# Side-chain choices in a minibinder against a DUF1825 protein

The target, a DUF1825 domain-containing protein from Cyanobacteriota: MGFFDSEIVQHEAKQLFEDYQALIQLGNSYGKFDREGKKLFIEQMESMMDRYRVFMKRFELSEDFMAQMTIQQLKTQLGQFGVTPQQMFDQCDSLLAESR

The starting design, a 93-residue minibinder: SKKEKDLKPKELIDALILGMVFLFLGLFALRRMKLRKEAAGEEDEEEKEEATKDFENTFKILRANSKKAFKEAPEVEELFDKMVKMVKAIAAN

Co-folded model of the target and the binder:
């Protein structure tokens, strides 16, 4: 019984994916937003990244082999750009501090 | 609303990882633009051009790495194309 066989994990992943798709579709109109709309959209992007962070924490803490391979896949892809997952997630905190 | 066709668990996770990387690129692009605004009057056109080329190279690499996922789940390629469009719109503004 693996991490990915969990109905809870699959349900959460599906919900996150659907919300992400809606955000991306909205973002395709970014250039038409006024300044307030652009600010709100960026805040939604930052919130989505935080949800990703929480979700990926489940993979990192799992003893499941496939979950650990998923984390390695993320590290490998980001490594092509010279970035670690930690560096990726730390950017969110920097932007939030400056938006205040 | 609920879709009739659900992605397989592996395809769903691949799509989420891809989405995560692209969301980071969007936030990263915005951070670079904000830093350039705060530096107002900086003469670093070469660095700006380099950042744009890195951005385009990133899309090429990710598309190439994701071709297998696209063939198995066209929804992932559709999402990829939408994400590229979004990031370009943010970078242009």
């Amino acid at each position: 019984m693996g991490f990915f066989d969990s109905e809870i994990v699959q349900h959460e992943a599906k919900q996150l994916f659907e919300d992400y798709q809606a955000l991306i579709q909205l973002g395709n109109s970014y250039g038409k937003f006024d300044r307030e709309g652009k600010k709100l959209f960026i805040e939604q992007m930052e919130s989505m990244m935080d949800r990703y962070r929480v979700f990926m924490k489940r993979f990192e803490l799992s003893e499941d082999f496939m979950a650990q391979m998923t984390i390695q896949q993320l590290k490998t892809q980001l490594g092509q750009f010279g970035v670690t997952p930690q560096q990726m997630f730390d950017q969110c905190d920097s932007l939030l501090a400056e938006s205040r | 609303s609920k879709k009739e066709k659900d992605l397989k668990p592996k395809e769903l996770i691949d799509a989420l990882i891809l989405g995560m990387v692209f969301l980071f690129l969007g936030l990263f692009a915005l951070r670079r633009m904000k830093l350039r605004k705060e530096a107002a009057g900086e003469e670093d056109e070469e660095e700006k051009e380099e950042a744009t080329k890195d951005f385009e190279n990133t899309f090429k690499i990710l598309r190439a790495n994701s071709k297998k996922a696209f063939k198995e789940a066209p929804e992932v390629e559709e999402l990829f194309d939408k994400m590229v469009k979004m990031v370009k719109a943010i970078a242009a503004n």

The site was helical and largely hydrophobic. Binder helix 1 lay along the target's aromatic F4, F17, Y20, Y52, F55 and F59 and its methionines M45, M49 and M88. Helix 2 met target Q80 and F81, while helix 3 covered target I24, Y30 and F41.

All structures and binding outcomes here were computed, with no measurements behind them. Each variant was built on the best design so far, called the working design, and all substitutions were in the binder.

## 1. F28V + V76L

F28, in helix 1, rested against target Q91, while V76, in helix 3, had no steady target contact. In predicted binding against the starting design, the advantage went to the variant, which became the working design.

V28 only grazed Q91, and L76 just reached target F17. Less bulk at 28 or a longer reach at 76 may have helped, but neither was tested alone.

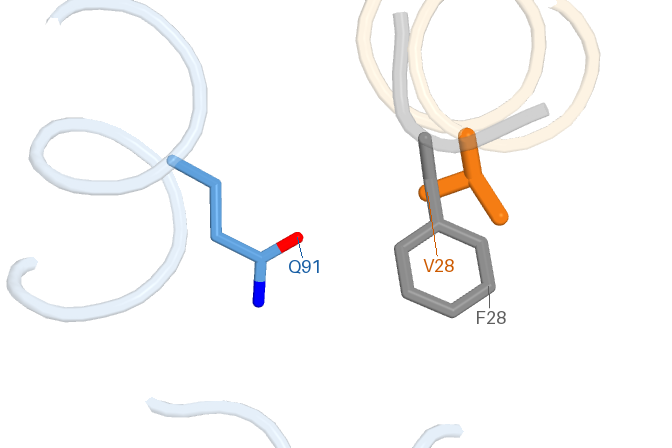
F28V beside target Q91, with the old side chain gray, the new one orange and target residues blue. Each close-up shows one of several predicted models, with close polar atoms joined by dashes; a bond that most other predictions lack is treated as absent in the text.

## 2. I13T

I13, in helix 1, sat among target F4, F55, F59 and T70. In this binder, I13T reduced predicted binding and was not kept.

T13 retained F4 and T70 but lost F55 and F59. Threonine is shorter than isoleucine and carries a hydroxyl, so it probably filled this aromatic pocket less well.

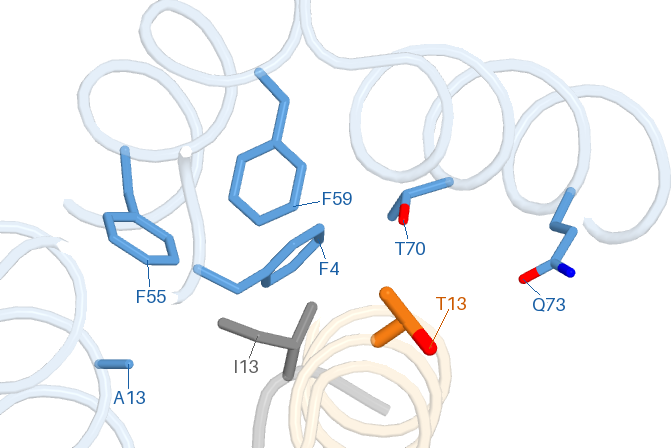
I13T among target F4, F55, F59 and T70.

## 3. L12W + A15W

In helix 1, L12 touched target A13, K14 and F17, and A15 also met F17. The variant was dropped, being predicted to bind the target worse.

W12 contacted target F4, Q10 and A13, and W15 stayed on F17, while binder I13 lost target F59. Two bulky indole rings may have disturbed the seating of the helix.

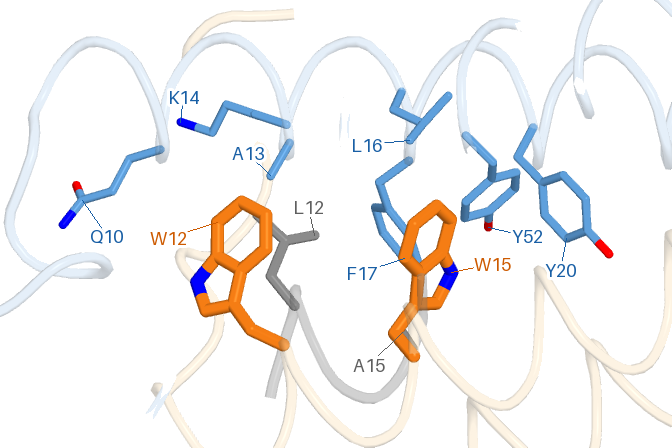
L12W + A15W with target Q10, A13, K14 and F17.

## 4. I13T + K82M

I13 contacted target F4, F55, F59 and T70; K82, in helix 3, brushed target I24, Q25 and N28. Modelled binding under this pair was impaired, and the working design stood.

M82 settled against I24 and Q25, but T13 again lost F55 and F59. Since I13T had been unfavorable alone, it was the likelier cause, and M82 did not make up for it.

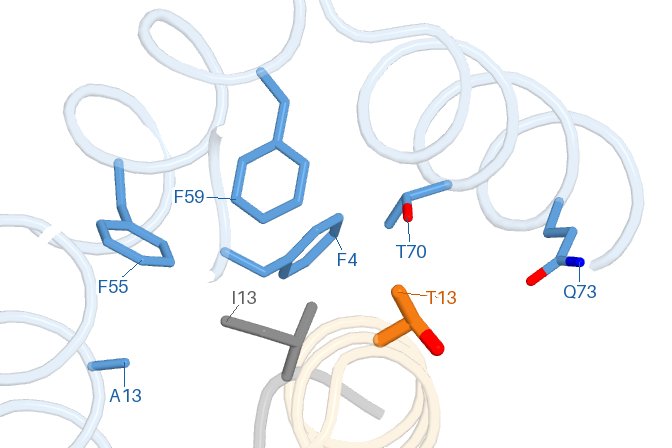
I13T with target F4, A13, F55, F59 and T70.

## 5. F24A

F24, in helix 1, lay against target V83, M88 and Q91. The variant's computed binding was far stronger than that of the working design, and F24A was carried forward.

Of those partners, A24 kept only M88. Nearby, however, binder I17 gained target F59 and binder M20 gained target Y20 and M48, although some other contacts lapsed. The phenyl ring had probably been too large for this spot, and a methyl group let the helix settle. A side chain can touch several residues and still fit poorly.

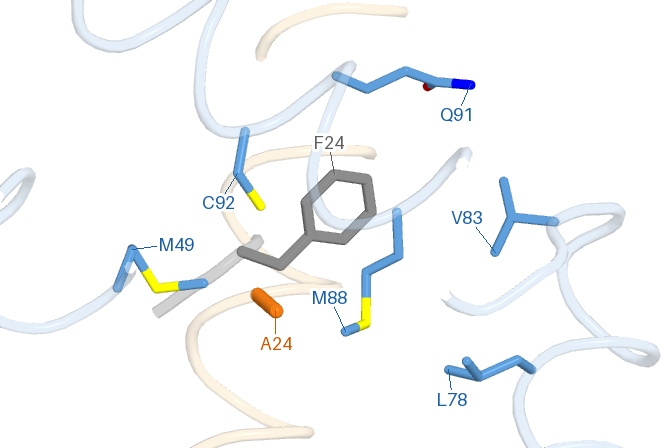
F24A with target M49, V83, M88 and Q91.

## 6. P9H + R31T + M86N

In helix 1, P9 touched target Q10, and R31 lay along target Q91, S94 and L95. M86, in helix 3, nestled among target I24, G27, F41 and M45. The prediction was that these substitutions would severely compromise binding, so none was kept.

The variant could not be placed reliably on the target, leaving no new contacts to interpret. Putting polar asparagine into M86's hydrophobic niche was a plausible cause, but either of the other changes could have contributed.

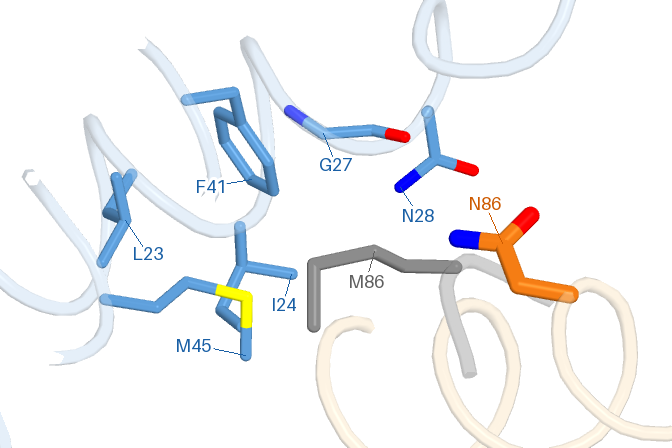
M86N, laid onto the earlier design's pose, with target I24, G27, F41 and M45.

## 7. V28E + I61T + I90R

These positions spanned all three helices: V28 touched target M88 and Q91, I61 touched target F81, and I90 touched target Y30. In predicted binding, the advantage went to the working design by a wide margin.

The modelled arrangement of the complex was too uncertain to read. Each substitution replaced a hydrophobic contact residue with a polar or charged one, which is probably costly to bury, but the blame could not be divided.

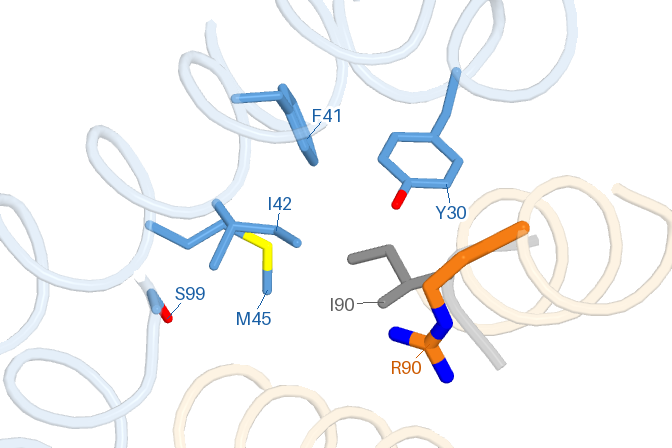
I90R with target Y30, F41, I42 and M45.

## 8. L30W

L30, in helix 1, leaned on target L95. L30W did not appreciably alter predicted binding, and leucine stayed.

W30 also met L95. Elsewhere a salt bridge formed between binder K34 and target E98, while binder L23 and M86 lost target M45. The larger ring found no additional partner, and the indirect changes may have cancelled out.

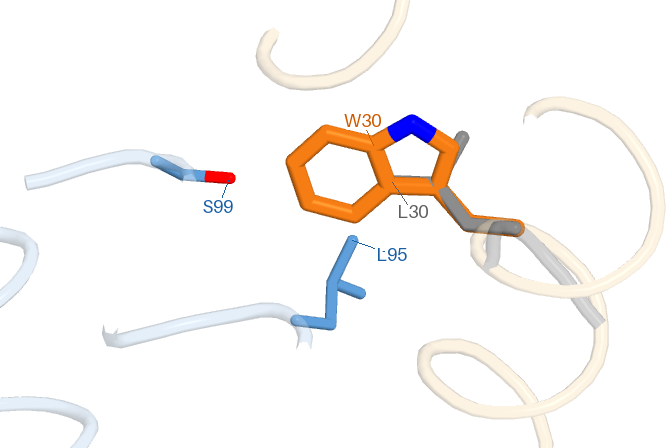
L30W near target L95 and S99.

## 9. E4L + V21A + F22N

E4, in the opening loop, and F22, in helix 1, had no lasting target contacts, while V21 touched target L74. This variant was a keeper, predicted to bind better, and all three substitutions entered the working design.

L4 now lay against target F17, as did binder L76, while binder A15 and L79 lost that ring. A21 only skimmed target Y52, L74 and Q77, and N22 skimmed Q77. Leucine suits an aromatic surface better than glutamate does, which may explain the gain, although E4L was never isolated.

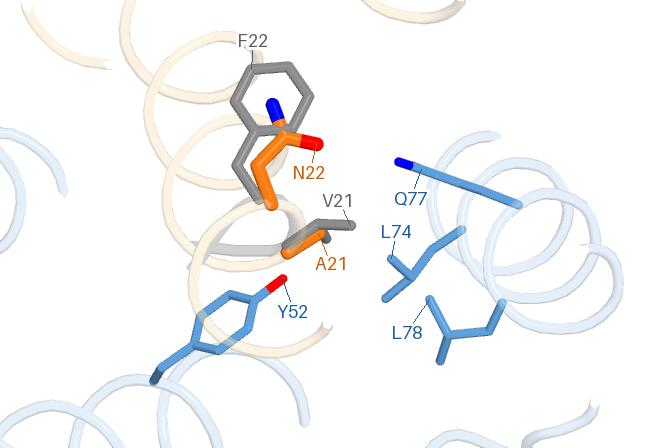
V21A + F22N with target Y52, L74, Q77 and L78.

## 10. A89K

A89, in helix 3, touched target Y30. Expected binding under A89K was essentially preserved, and the working design kept alanine.

K89 lay against target N28 and hydrogen-bonded to its backbone, while binder K82 lost its packing there. One lysine seemed largely to take over from the other.

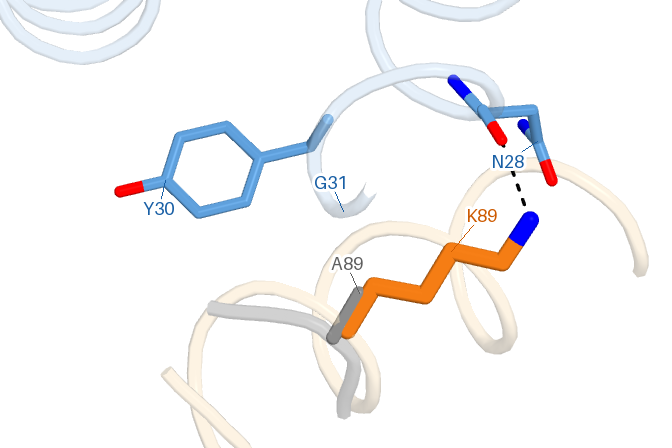
A89K with target N28, Y30 and G31.

## 11. L4M + A89W

L4 contacted target F17, and A89 contacted target Y30. This variant's computed binding was on par with that of the working design, which was retained.

Both new residues kept those partners, with M4 adding target Q21 and W89 adding target G31. Methionine apparently served much as leucine did, and the added contacts brought no evident benefit.

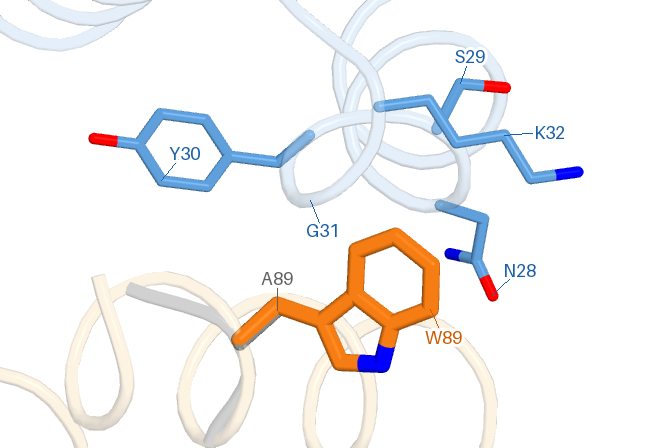
A89W with target N28, Y30 and G31.

## 12. A21N + R36K + A39E

In helix 1, A21 lightly touched target Y52, L74 and Q77, whereas R36 and A39 had no regular partners on the target. The prediction was that binding would be left about the same, and the substitutions were not adopted.

N21 hydrogen-bonded to Y52, while K36 and E39 remained unengaged. Binder I17 lost its backbone hydrogen bond to Y52, and I13 lost target F55 and F59, so gains and losses may have balanced.

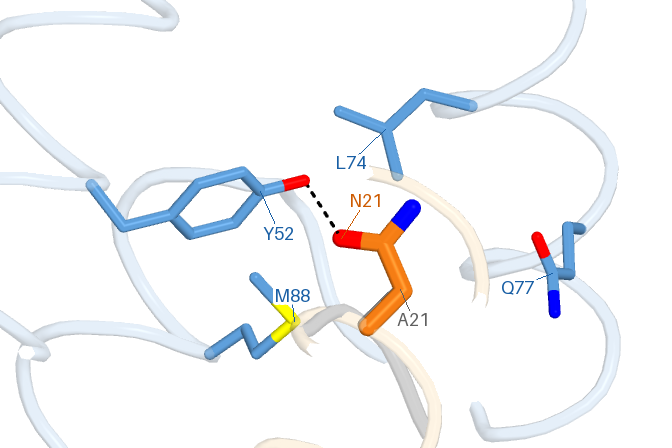
A21N with target Y52, L74 and Q77.

## 13. I17L + A89E

I17, in helix 1, touched target M56 and F59 and made a backbone hydrogen bond to target Y52; A89 met target Y30. Against the working design, predicted binding was a tie, so neither change was kept.

L17 held the hydrogen bond and F59 but exchanged M56 for target F55. E89 kept Y30 and hydrogen-bonded to the backbone of target G31. Having accepted lysine, tryptophan and glutamate, position 89 was probably partly exposed to solvent.

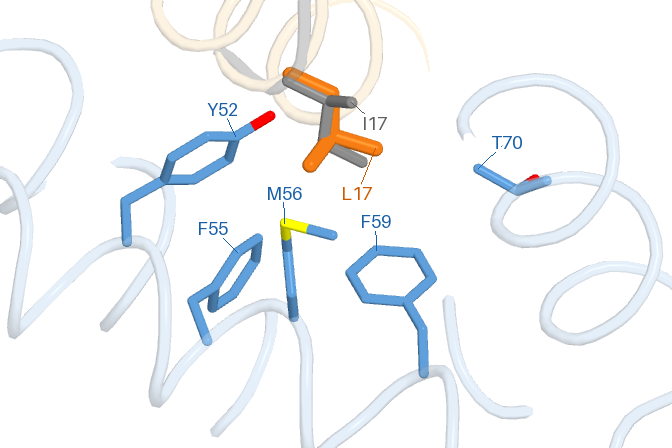
I17L with target Y52, F55, M56 and F59.

## 14. R31K

R31 ran alongside target Q91, S94 and L95. R31K made little difference to modelled binding, and arginine stayed.

K31 kept L95, hydrogen-bonded to S94 and formed a salt bridge with target E98. Such polar bonds compete with water, which may be why they gave no net gain.

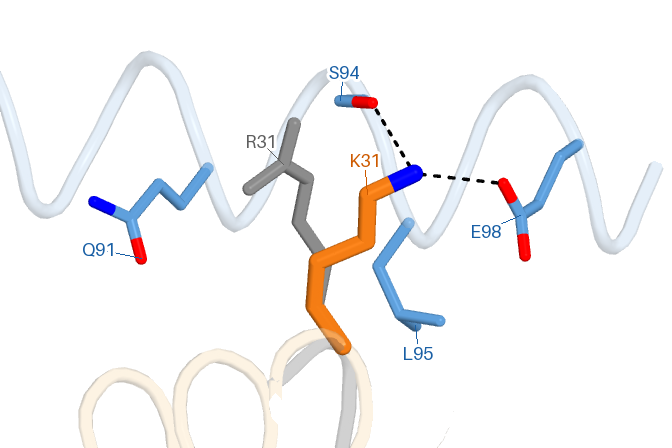
R31K with target Q91, S94, L95 and E98.

## 15. K34T + M83A

K34, in helix 1, made glancing contact with target L95 and E98, and M83, in helix 3, rested on target I24. The variant showed no real gain or loss in predicted binding and was set aside.

T34 had no steady target contact, while A83 still reached I24. Neither long side chain appeared to be essential.

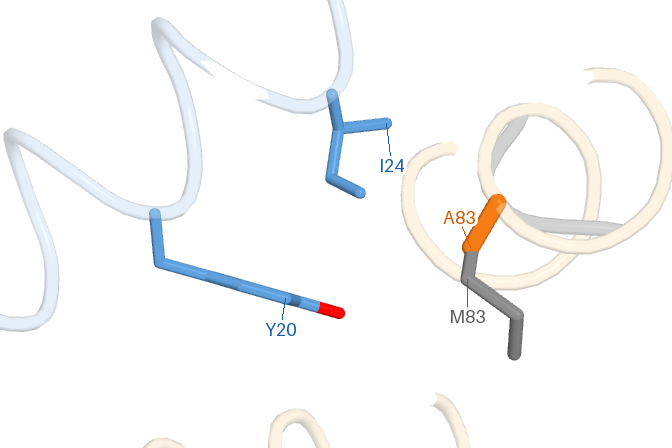
M83A with target Y20 and I24.

## 16. I17V

I17 sat against target M56 and F59, with a backbone hydrogen bond to target Y52. Predicted binding under I17V was preserved, and the working design was unchanged.

V17 kept all of these interactions, suggesting that a slightly smaller branched side chain was enough.

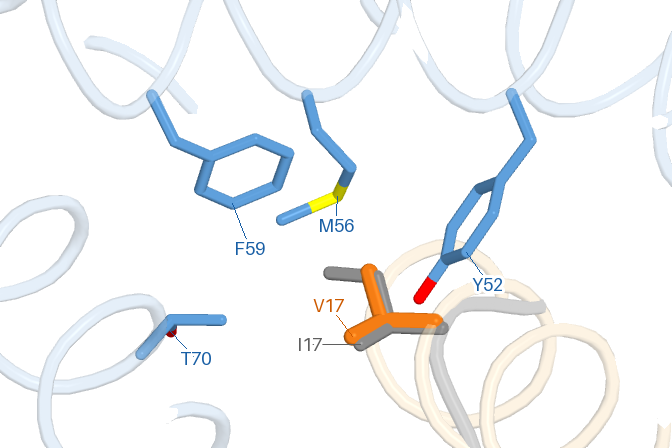
I17V with target Y52, M56 and F59.

## What this target wants from a binder

The best design overall was variant 9, which carried E4L + V21A + F22N + F24A + F28V + V76L. It had a confidently modelled interface and was predicted to bind far better than the start.

Its sequence: SKKLKDLKPKELIDALILGMANLALGLVALRRMKLRKEAAGEEDEEEKEEATKDFENTFKILRANSKKAFKEAPELEELFDKMVKMVKAIAAN

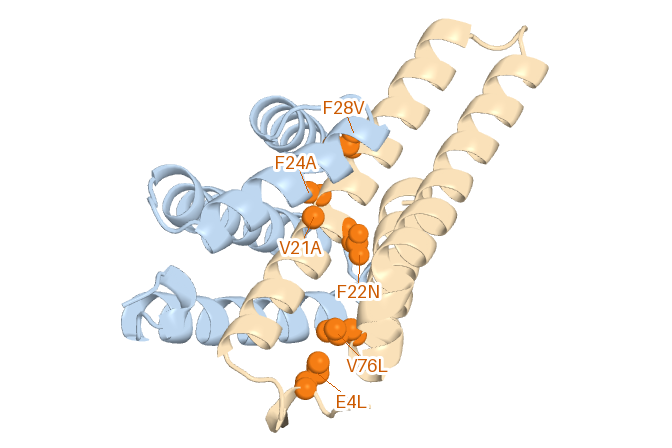
The final complex, with the target pale blue, the binder pale orange and side chains that differ from the start as orange spheres.

The predictions favored a hydrophobic face on binder helix 1, with L12, I13, L16, I17, M20, L23 and L27 against the target's aromatic and methionine-rich surface. Binder I61 and L62 covered target F81, and binder L79, M86 and I90 covered the region around target I24 and Y30.

The clearest preferences, each from a single substitution, were for alanine over phenylalanine at binder position 24 and isoleucine over threonine at 13. Grouped changes pointed less firmly to leucine or methionine at 4, valine at 28 and leucine at 76. Position 17 accepted isoleucine, leucine or valine, 31 accepted arginine or lysine, and 89 took every residue tried.

The predictions argued against paired tryptophans at 12 and 15, and strongly against the combinations that put polar or charged residues at hydrophobic contacts such as 28, 61, 86 and 90. Extra hydrogen bonds and salt bridges brought no clear predicted gain; what the predictions favored was nonpolar side chains sized to the space available.